Q: How does a small protein grip a surface where greasy side chains lie among charged ones? Covering it displaces water, so buried polar groups need new partners. The target is a Helicobacter chemotaxis phosphatase CheX-like domain-containing protein, and the binder is a 64-residue minibinder.

Target: MEVIKESFFEVIKDSISVKPEESIIPLKKGYLTSIEMIGRETNVLLVFNKPFLKTMCLNFLGDENPSDDALEDMARELANLTVGHAKVIAQERKINFNISTPEFLGIRVIKDYDQGIHFRLKGSGHCSIFLRSSK

Starting binder: MSARELYRELRRALRRARRTGSERDIEALVRALEAYNARLRERGIPPNEGYYAREIAKLRRARR

Here is the predicted structure of the unmutated complex.
């Protein structure tokens, strides 16, 4: 989880030049994307609300009125960049894993997870990153 | 260029190709996708191929 947290801060800061705030309030419903950490028996689940994705589309892409397709693609790409960069950070610490292609699972409620870390942007944007054993 | 900058250019190329439908803009989209995927591969990150392949195919079918 620690490398994923570090990666997420770096990805958001580099993308929109702001650092998200850590929150204690989980976001359990939203745009759900999943990436598997192959060889670690763990799925990384990223949940974004619409305002978070709209903020990213506006500030990262200059898209003031993103379509649903653009919001879904932003969710996939943020997951891919976050977990992909976390892999690079982990390798520097002698921890190796491969990652799957990100899958957008829809607007869903997450029910089961082992760990979670939560973030917010100024305004109403929220994100949560969960770890769930894939057995 | 960074993966983020290449992604920005990929989305811009998609929007332009959707707007114009021209072969030039579709080819630019293909090149932007290839550059982004190449950067992801260098980082060990799987490319986002399925979605963009379908969008390119739709644009090419609409051309006459």

A: Every structure and binding outcome here is predicted from a modelled interface, not measured. Initially, the binder's first helix lays Y7 against target F60 and L61, while its arginines pair with target D14, D69 and D73. Binder Y36, in the second helix, hydrogen-bonds to target E77. The following loop meets target N80, G84 and K87, and the third helix offers Y51 and Y52 to target D69 and D73. Each variant is made from the incumbent, the best design so far, and compared with it.

Q: Which binds more tightly, the A3->L variant or the starting design?

A: The variant, by prediction, so it becomes the incumbent. Both alanine and leucine at this first-helix position only graze target L81, leaving the gain unexplained.

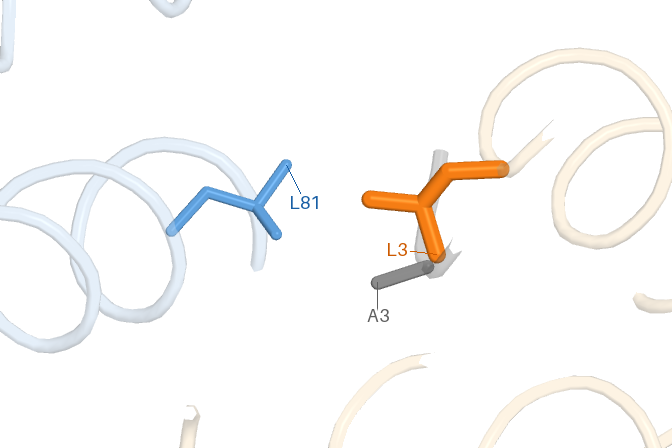
A3->L beside target L81, with the old side chain gray, the new one orange and the target blue. The close-ups each come from a single predicted structure, whose polar contacts are dashed; the text follows the consensus of the predictions, so the two can differ.

Q: If I drop L14->Y, N48->A and Y52->F from the panel, do I miss a better binder?

A: No, predicted binding declines, and the variant cannot be placed reliably. In the incumbent, binder L14 skims target D69, loop residue N48 rests on target P102, and Y52 hydrogen-bonds to target D73. Phenylalanine lacks the hydroxyl for that bond, which may contribute.

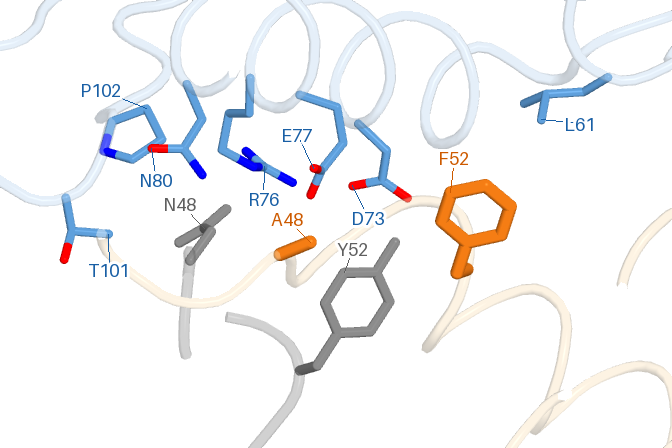
N48->A and Y52->F near target D73, N80 and P102.

Q: What happens to binding with I45->N?

A: It is expected to deteriorate. This loop isoleucine lies against target G84 and H85, whereas asparagine hydrogen-bonds to target N80 and touches I99. The first helix gains some packing, but binder P46 loses its backbone bond to target N80, and binder N48 leaves target P102. The new polar contacts apparently do not repay the disturbance to the loop.

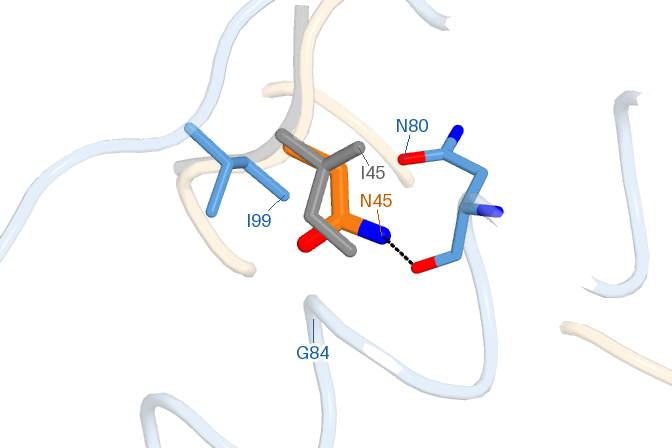
I45->N with target N80, G84 and I99, the old binder overlaid on the new pose.

Q: Would I regret ordering Y7->L, P46->L and Y52->Q together?

A: Probably; predicted binding is far worse, with no dependable pose. Binder Y7 had covered target F60, L61, M74 and E77 and, like Y52, bonded to target D73, while binder P46 touched target I99. Losing both aromatic rings could be costly, but the mutations cannot be separated.

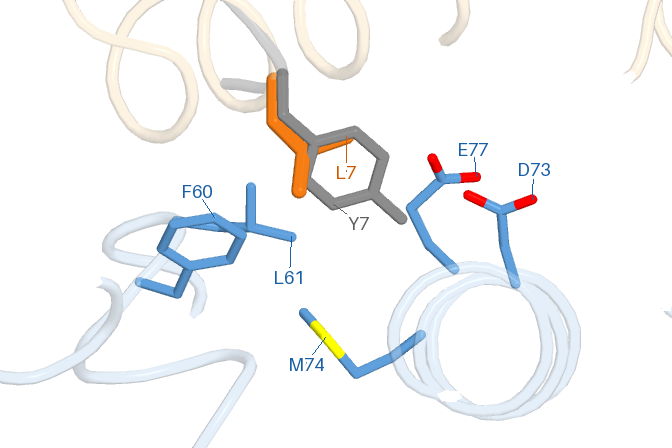
Y7->L on the earlier pose, among target F60, L61, D73, M74 and E77.

Q: Compare R15->W, R43->M and Y52->W with the incumbent: which binds more tightly?

A: The incumbent is predicted to, and the variant's placement is uncertain. Binder R15 and R43 only brushed target D63 and V88, respectively. Tryptophan may fail to reproduce the bond from binder Y52 to target D73, though any of these mutations could be responsible.

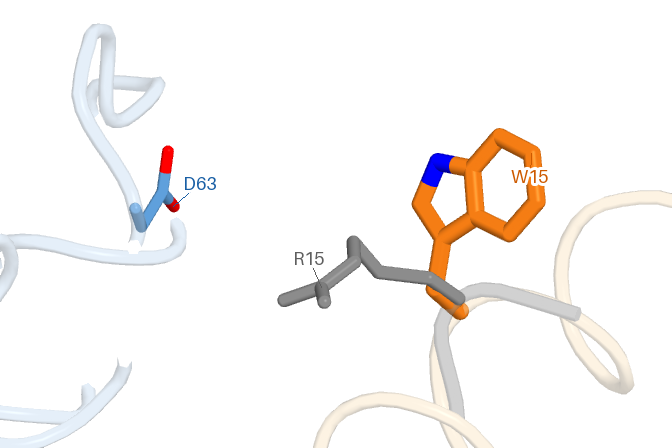
R15->W beside target D63.

Q: Would skipping N48->V with Y51->M mean missing an improvement?

A: No, computed binding falls sharply, and no trustworthy pose emerges. Binder N48 had touched target P102, while binder Y51 bonded to target D69 and leaned on target R76. Nonpolar replacements plausibly suit this polar neighborhood poorly.

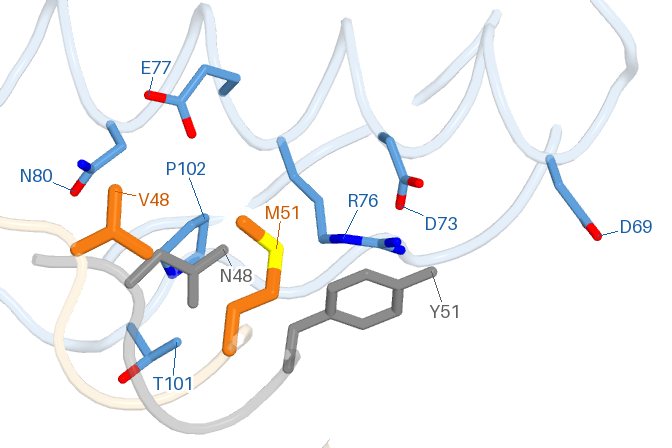
Y51->M and N48->V near target D69, R76 and P102.

Q: What happens when the binder carries R8->V and Y51->Q?

A: Modelled binding weakens. Valine still touches target L61 and glutamine still touches target R76, but the tyrosine's bond to target D69 disappears. Binder R11 and R18 also lose that aspartate, R18 switching to target D73, and binder Y7 loses its bond to D73. A thinner polar network may explain the decline.

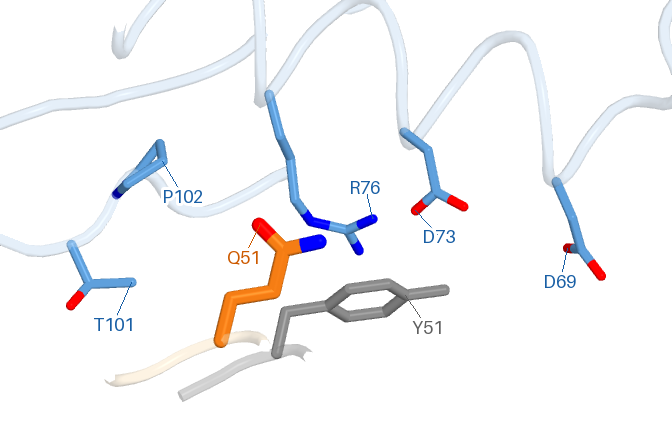
Y51->Q near target D69, D73 and R76.

Q: Is Y7->F with P46->T an order I'd regret?

A: Probably; binding is predicted to worsen, and the pose is unresolved. Phenylalanine keeps the ring that lay on target F60 and L61 but cannot hydrogen-bond to target D73. Threonine removes proline's backbone constraint beside target N80. Either could matter.

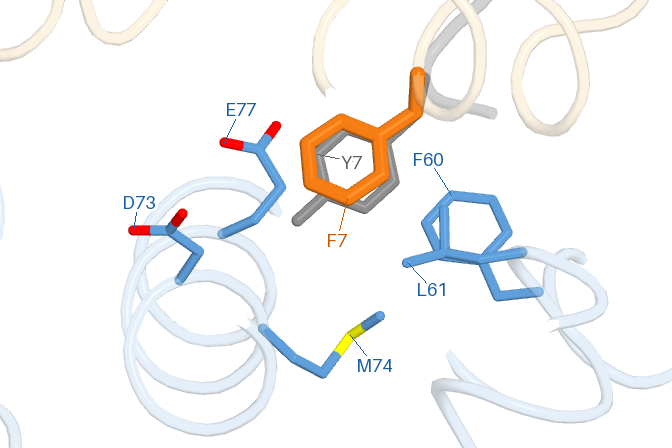
Y7->F among target F60, L61, D73 and E77.

Q: Which holds tighter, the incumbent or the variant with R8->L, R11->K and R43->E?

A: The incumbent, by a large predicted margin; the variant has no reliable placement. Binder R8 and R11 both lay against target L61, and R11 formed salt bridges with target D69 and D73. Lysine keeps the charge but lacks arginine's broad, flat hydrogen-bonding group. That may hurt, as may the charge reversal near target V88.

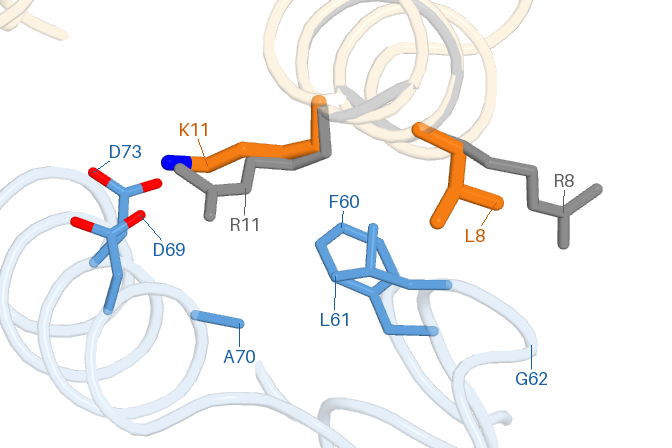
R11->K and R8->L on the earlier pose, near target L61, D69 and D73.

Q: Would dropping Y36->E cost me a better binder?

A: No, predicted binding is far weaker, with no credible pose. The tyrosine both rests against target E77 and hydrogen-bonds to it. Glutamate removes the ring and would put acid beside acid, so lost packing and repulsion are likely causes.

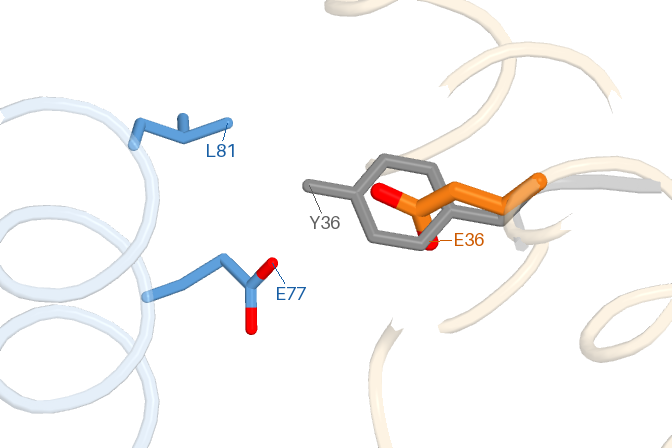
Y36->E on the earlier pose, beside target E77 and L81.

Q: What do P46->R and E49->N do to binding?

A: It is expected to stay level, so the incumbent stands. Arginine keeps the backbone bond to target N80 and trades packing against target I99 for a bond to its backbone. Binder position 49 has no lasting contact either way. Proline itself thus seems dispensable.

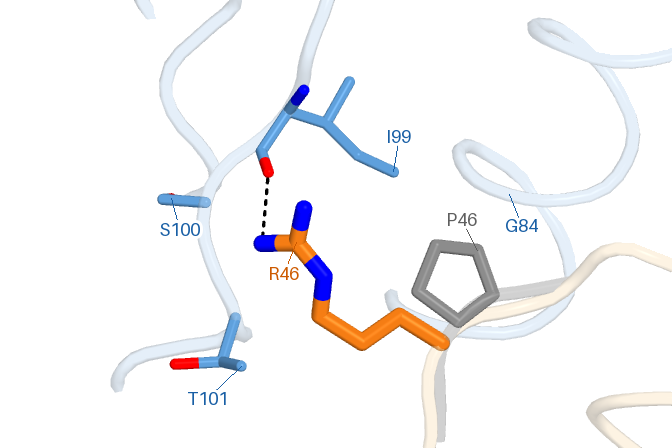
P46->R near target G84, I99, S100 and T101.

Q: Would I regret ordering L29->Y, N37->F and P46->D?

A: No, predicted binding improves greatly, and this becomes the incumbent. Proline's contacts with target N80 and I99 give way to an aspartate salt bridge with target K87 and a backbone-to-backbone bond with target G84. Binder L40 and I45 now reach target L81, and the backbone of binder G44 bonds to target H85. Meanwhile, binder Y7 loses its bond to target D73, and binder R11 and R18 their bridges to target D69.

Charge pairing is an attractive explanation, but the aspartate is not tested alone. Binder Y29 and F37, in the second helix, make no persistent target contact yet might reshape the binder internally.

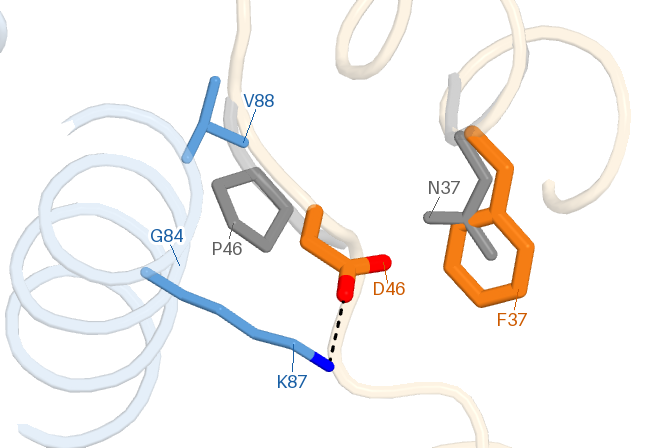
P46->D and N37->F with target G84, K87 and V88, the old binder overlaid on the new pose.

Q: Set R43->I with Y51->H against this incumbent: which binds better?

A: The incumbent, by far, in the prediction. Binder position 43 makes only glancing contacts either way. Histidine keeps tyrosine's bond to target R76 but loses target T101 and P102. The pose shifts, restoring some earlier first-helix contacts while losing binder L40's packing and the loop's backbone bonds to target G84 and H85, apparently a poor exchange.

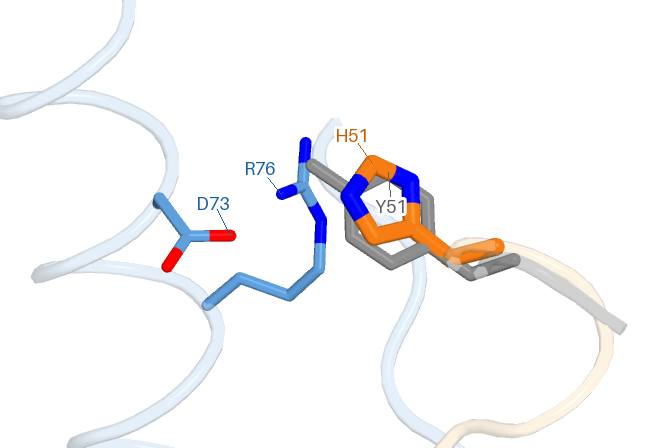
Y51->H with target D73 and R76, the old binder overlaid on the new pose.

Q: If I omit R43->L, N48->P and Y51->L, am I missing a better binder?

A: No, computed binding drops steeply and the pose is uncertain. In the incumbent, binder N48 bonds to target N80 and the backbone of target S100, and binder Y51 bonds to target R76. Neither replacement side chain can do that, and proline may also distort the loop.

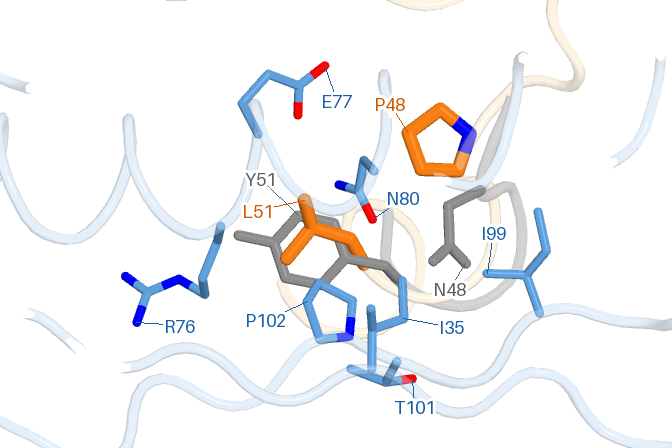
Y51->L and N48->P on the earlier pose, near target R76, N80, T101 and P102.

Q: How does binding respond to G44->Q and Y51->Q?

A: It is predicted to deteriorate greatly. Binder Q44 keeps the backbone bond to target H85 and adds contact with target V88. Binder Q51 still touches target T101 and P102 but loses R76, and binder R54 loses its bond to target T101. Those losses, or strain from replacing a loop glycine, could be responsible.

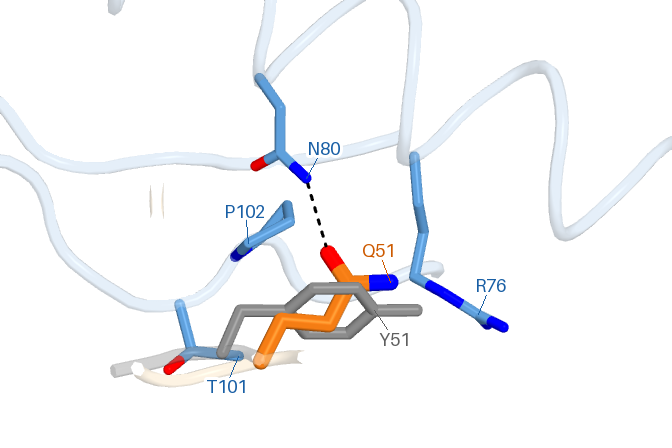
Y51->Q near target R76, N80, T101 and P102.

Q: Would L3->A, I45->E and N48->P be a purchase I'd regret?

A: Probably; expected binding is far worse, without a dependable pose. Binder L3 had rested on target F60, and I45 on target L81, G84 and H85. Burying glutamate there would plausibly be expensive, but the shorter alanine and the loss of binder N48's amide may share the blame.

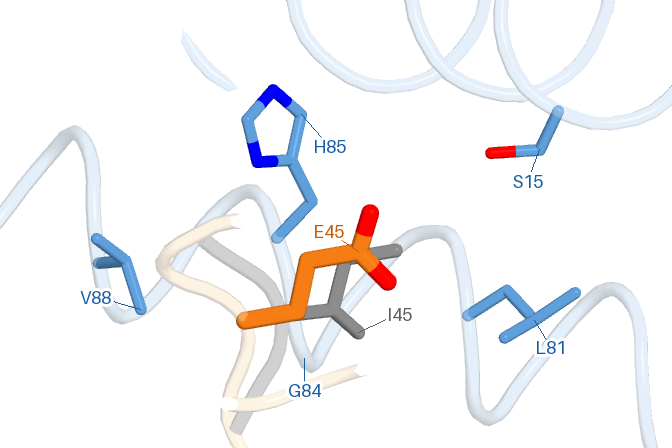
I45->E on the earlier pose, near target L81, G84 and H85.

Q: Which binds more tightly, the incumbent or L14->V with R64->Q?

A: The variant is predicted to, and both mutations carry forward. Neither binder position 14, in the first helix, nor 64, at the chain's end, keeps contact with the target before or after. The contacts do not explain this gain.

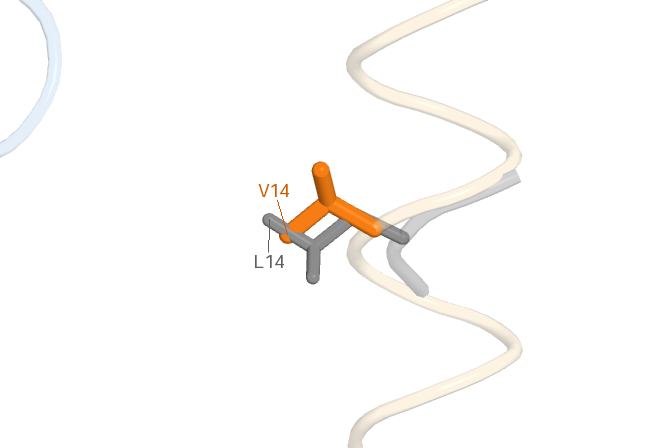
L14->V, with no target residue near enough to draw.

Q: Would leaving out R8->H with I45->H lose me an improvement?

A: No, modelled binding is much weaker, and placement is unreliable. Binder R8 had bonded to the backbone of target F60 and L61, which histidine may be too short to reach. At binder position 45, a polar ring may fit against target L81, G84 and H85 less well than isoleucine.

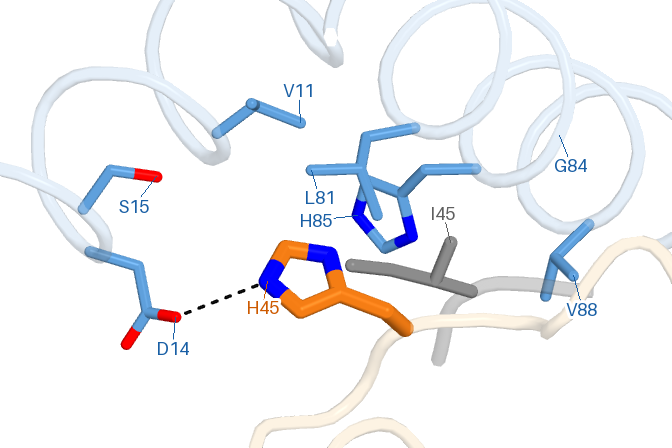
I45->H among target L81, G84, H85 and V88.

Q: What happens with L3->F, Y7->F and R8->W?

A: Predicted binding deteriorates greatly, and the binder sits differently. Its residue 3 moves from target F60 to V11 and H85. Its residue 7 keeps target F60 but exchanges L61 and E77 for D14, S15 and L81. Tryptophan has no lasting contact to replace arginine's backbone bonds. The lost polar groups may have helped align the helix.

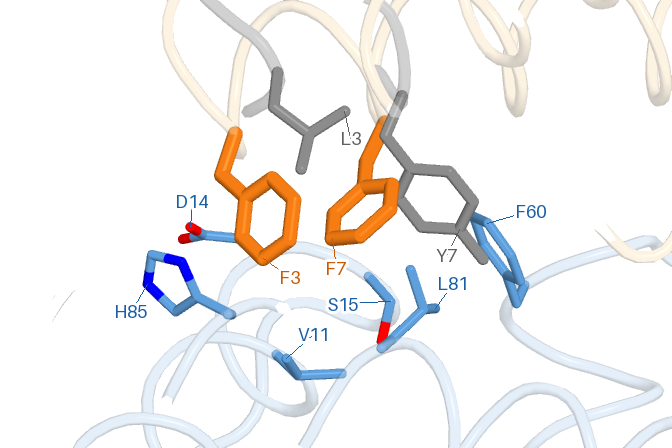
Y7->F and L3->F with target V11, F60, L81 and H85, the old binder overlaid on the new pose.

Q: Which design comes out best overall?

A: The one carrying A3->L, L14->V, L29->Y, N37->F, P46->D and R64->Q. It has a confidently modelled interface and is predicted to bind far better than the start.

Final binder: MSLRELYRELRRAVRRARRTGSERDIEAYVRALEAYFARLRERGIDPNEGYYAREIAKLRRARQ

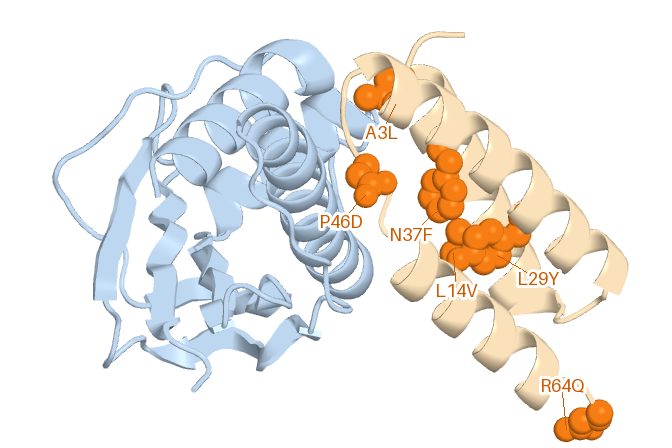
The final complex, with the target pale blue, the binder pale orange and side chains that differ from the start as orange spheres.

Q: So what does this target want from a binder?

A: The predictions favor nonpolar packing bordered by matched polar groups. On the binder's first helix, L3 and Y7 cover the target's F60 and L61 patch, R4 and R8 bond to nearby target backbone, and R11 and R18 pair with target D73. Binder Y36 and Y52 hydrogen-bond to target E77, while Y51 spans target R76, T101 and P102.

In the binder's loop, they favor G44 beside target H85, a hydrophobic I45 against target L81, an acidic D46 facing target K87, and N48's amide at target N80. Most of these preferences rest on combined mutations, so individual credit is uncertain.

The clearest things to avoid are glutamate at binder position 36 and asparagine at 45, each predicted to weaken binding alone. More tentatively, the predictions argue against other polar residues at 45, and against replacing binder Y7, R8, R11, R43, N48, Y51 or Y52.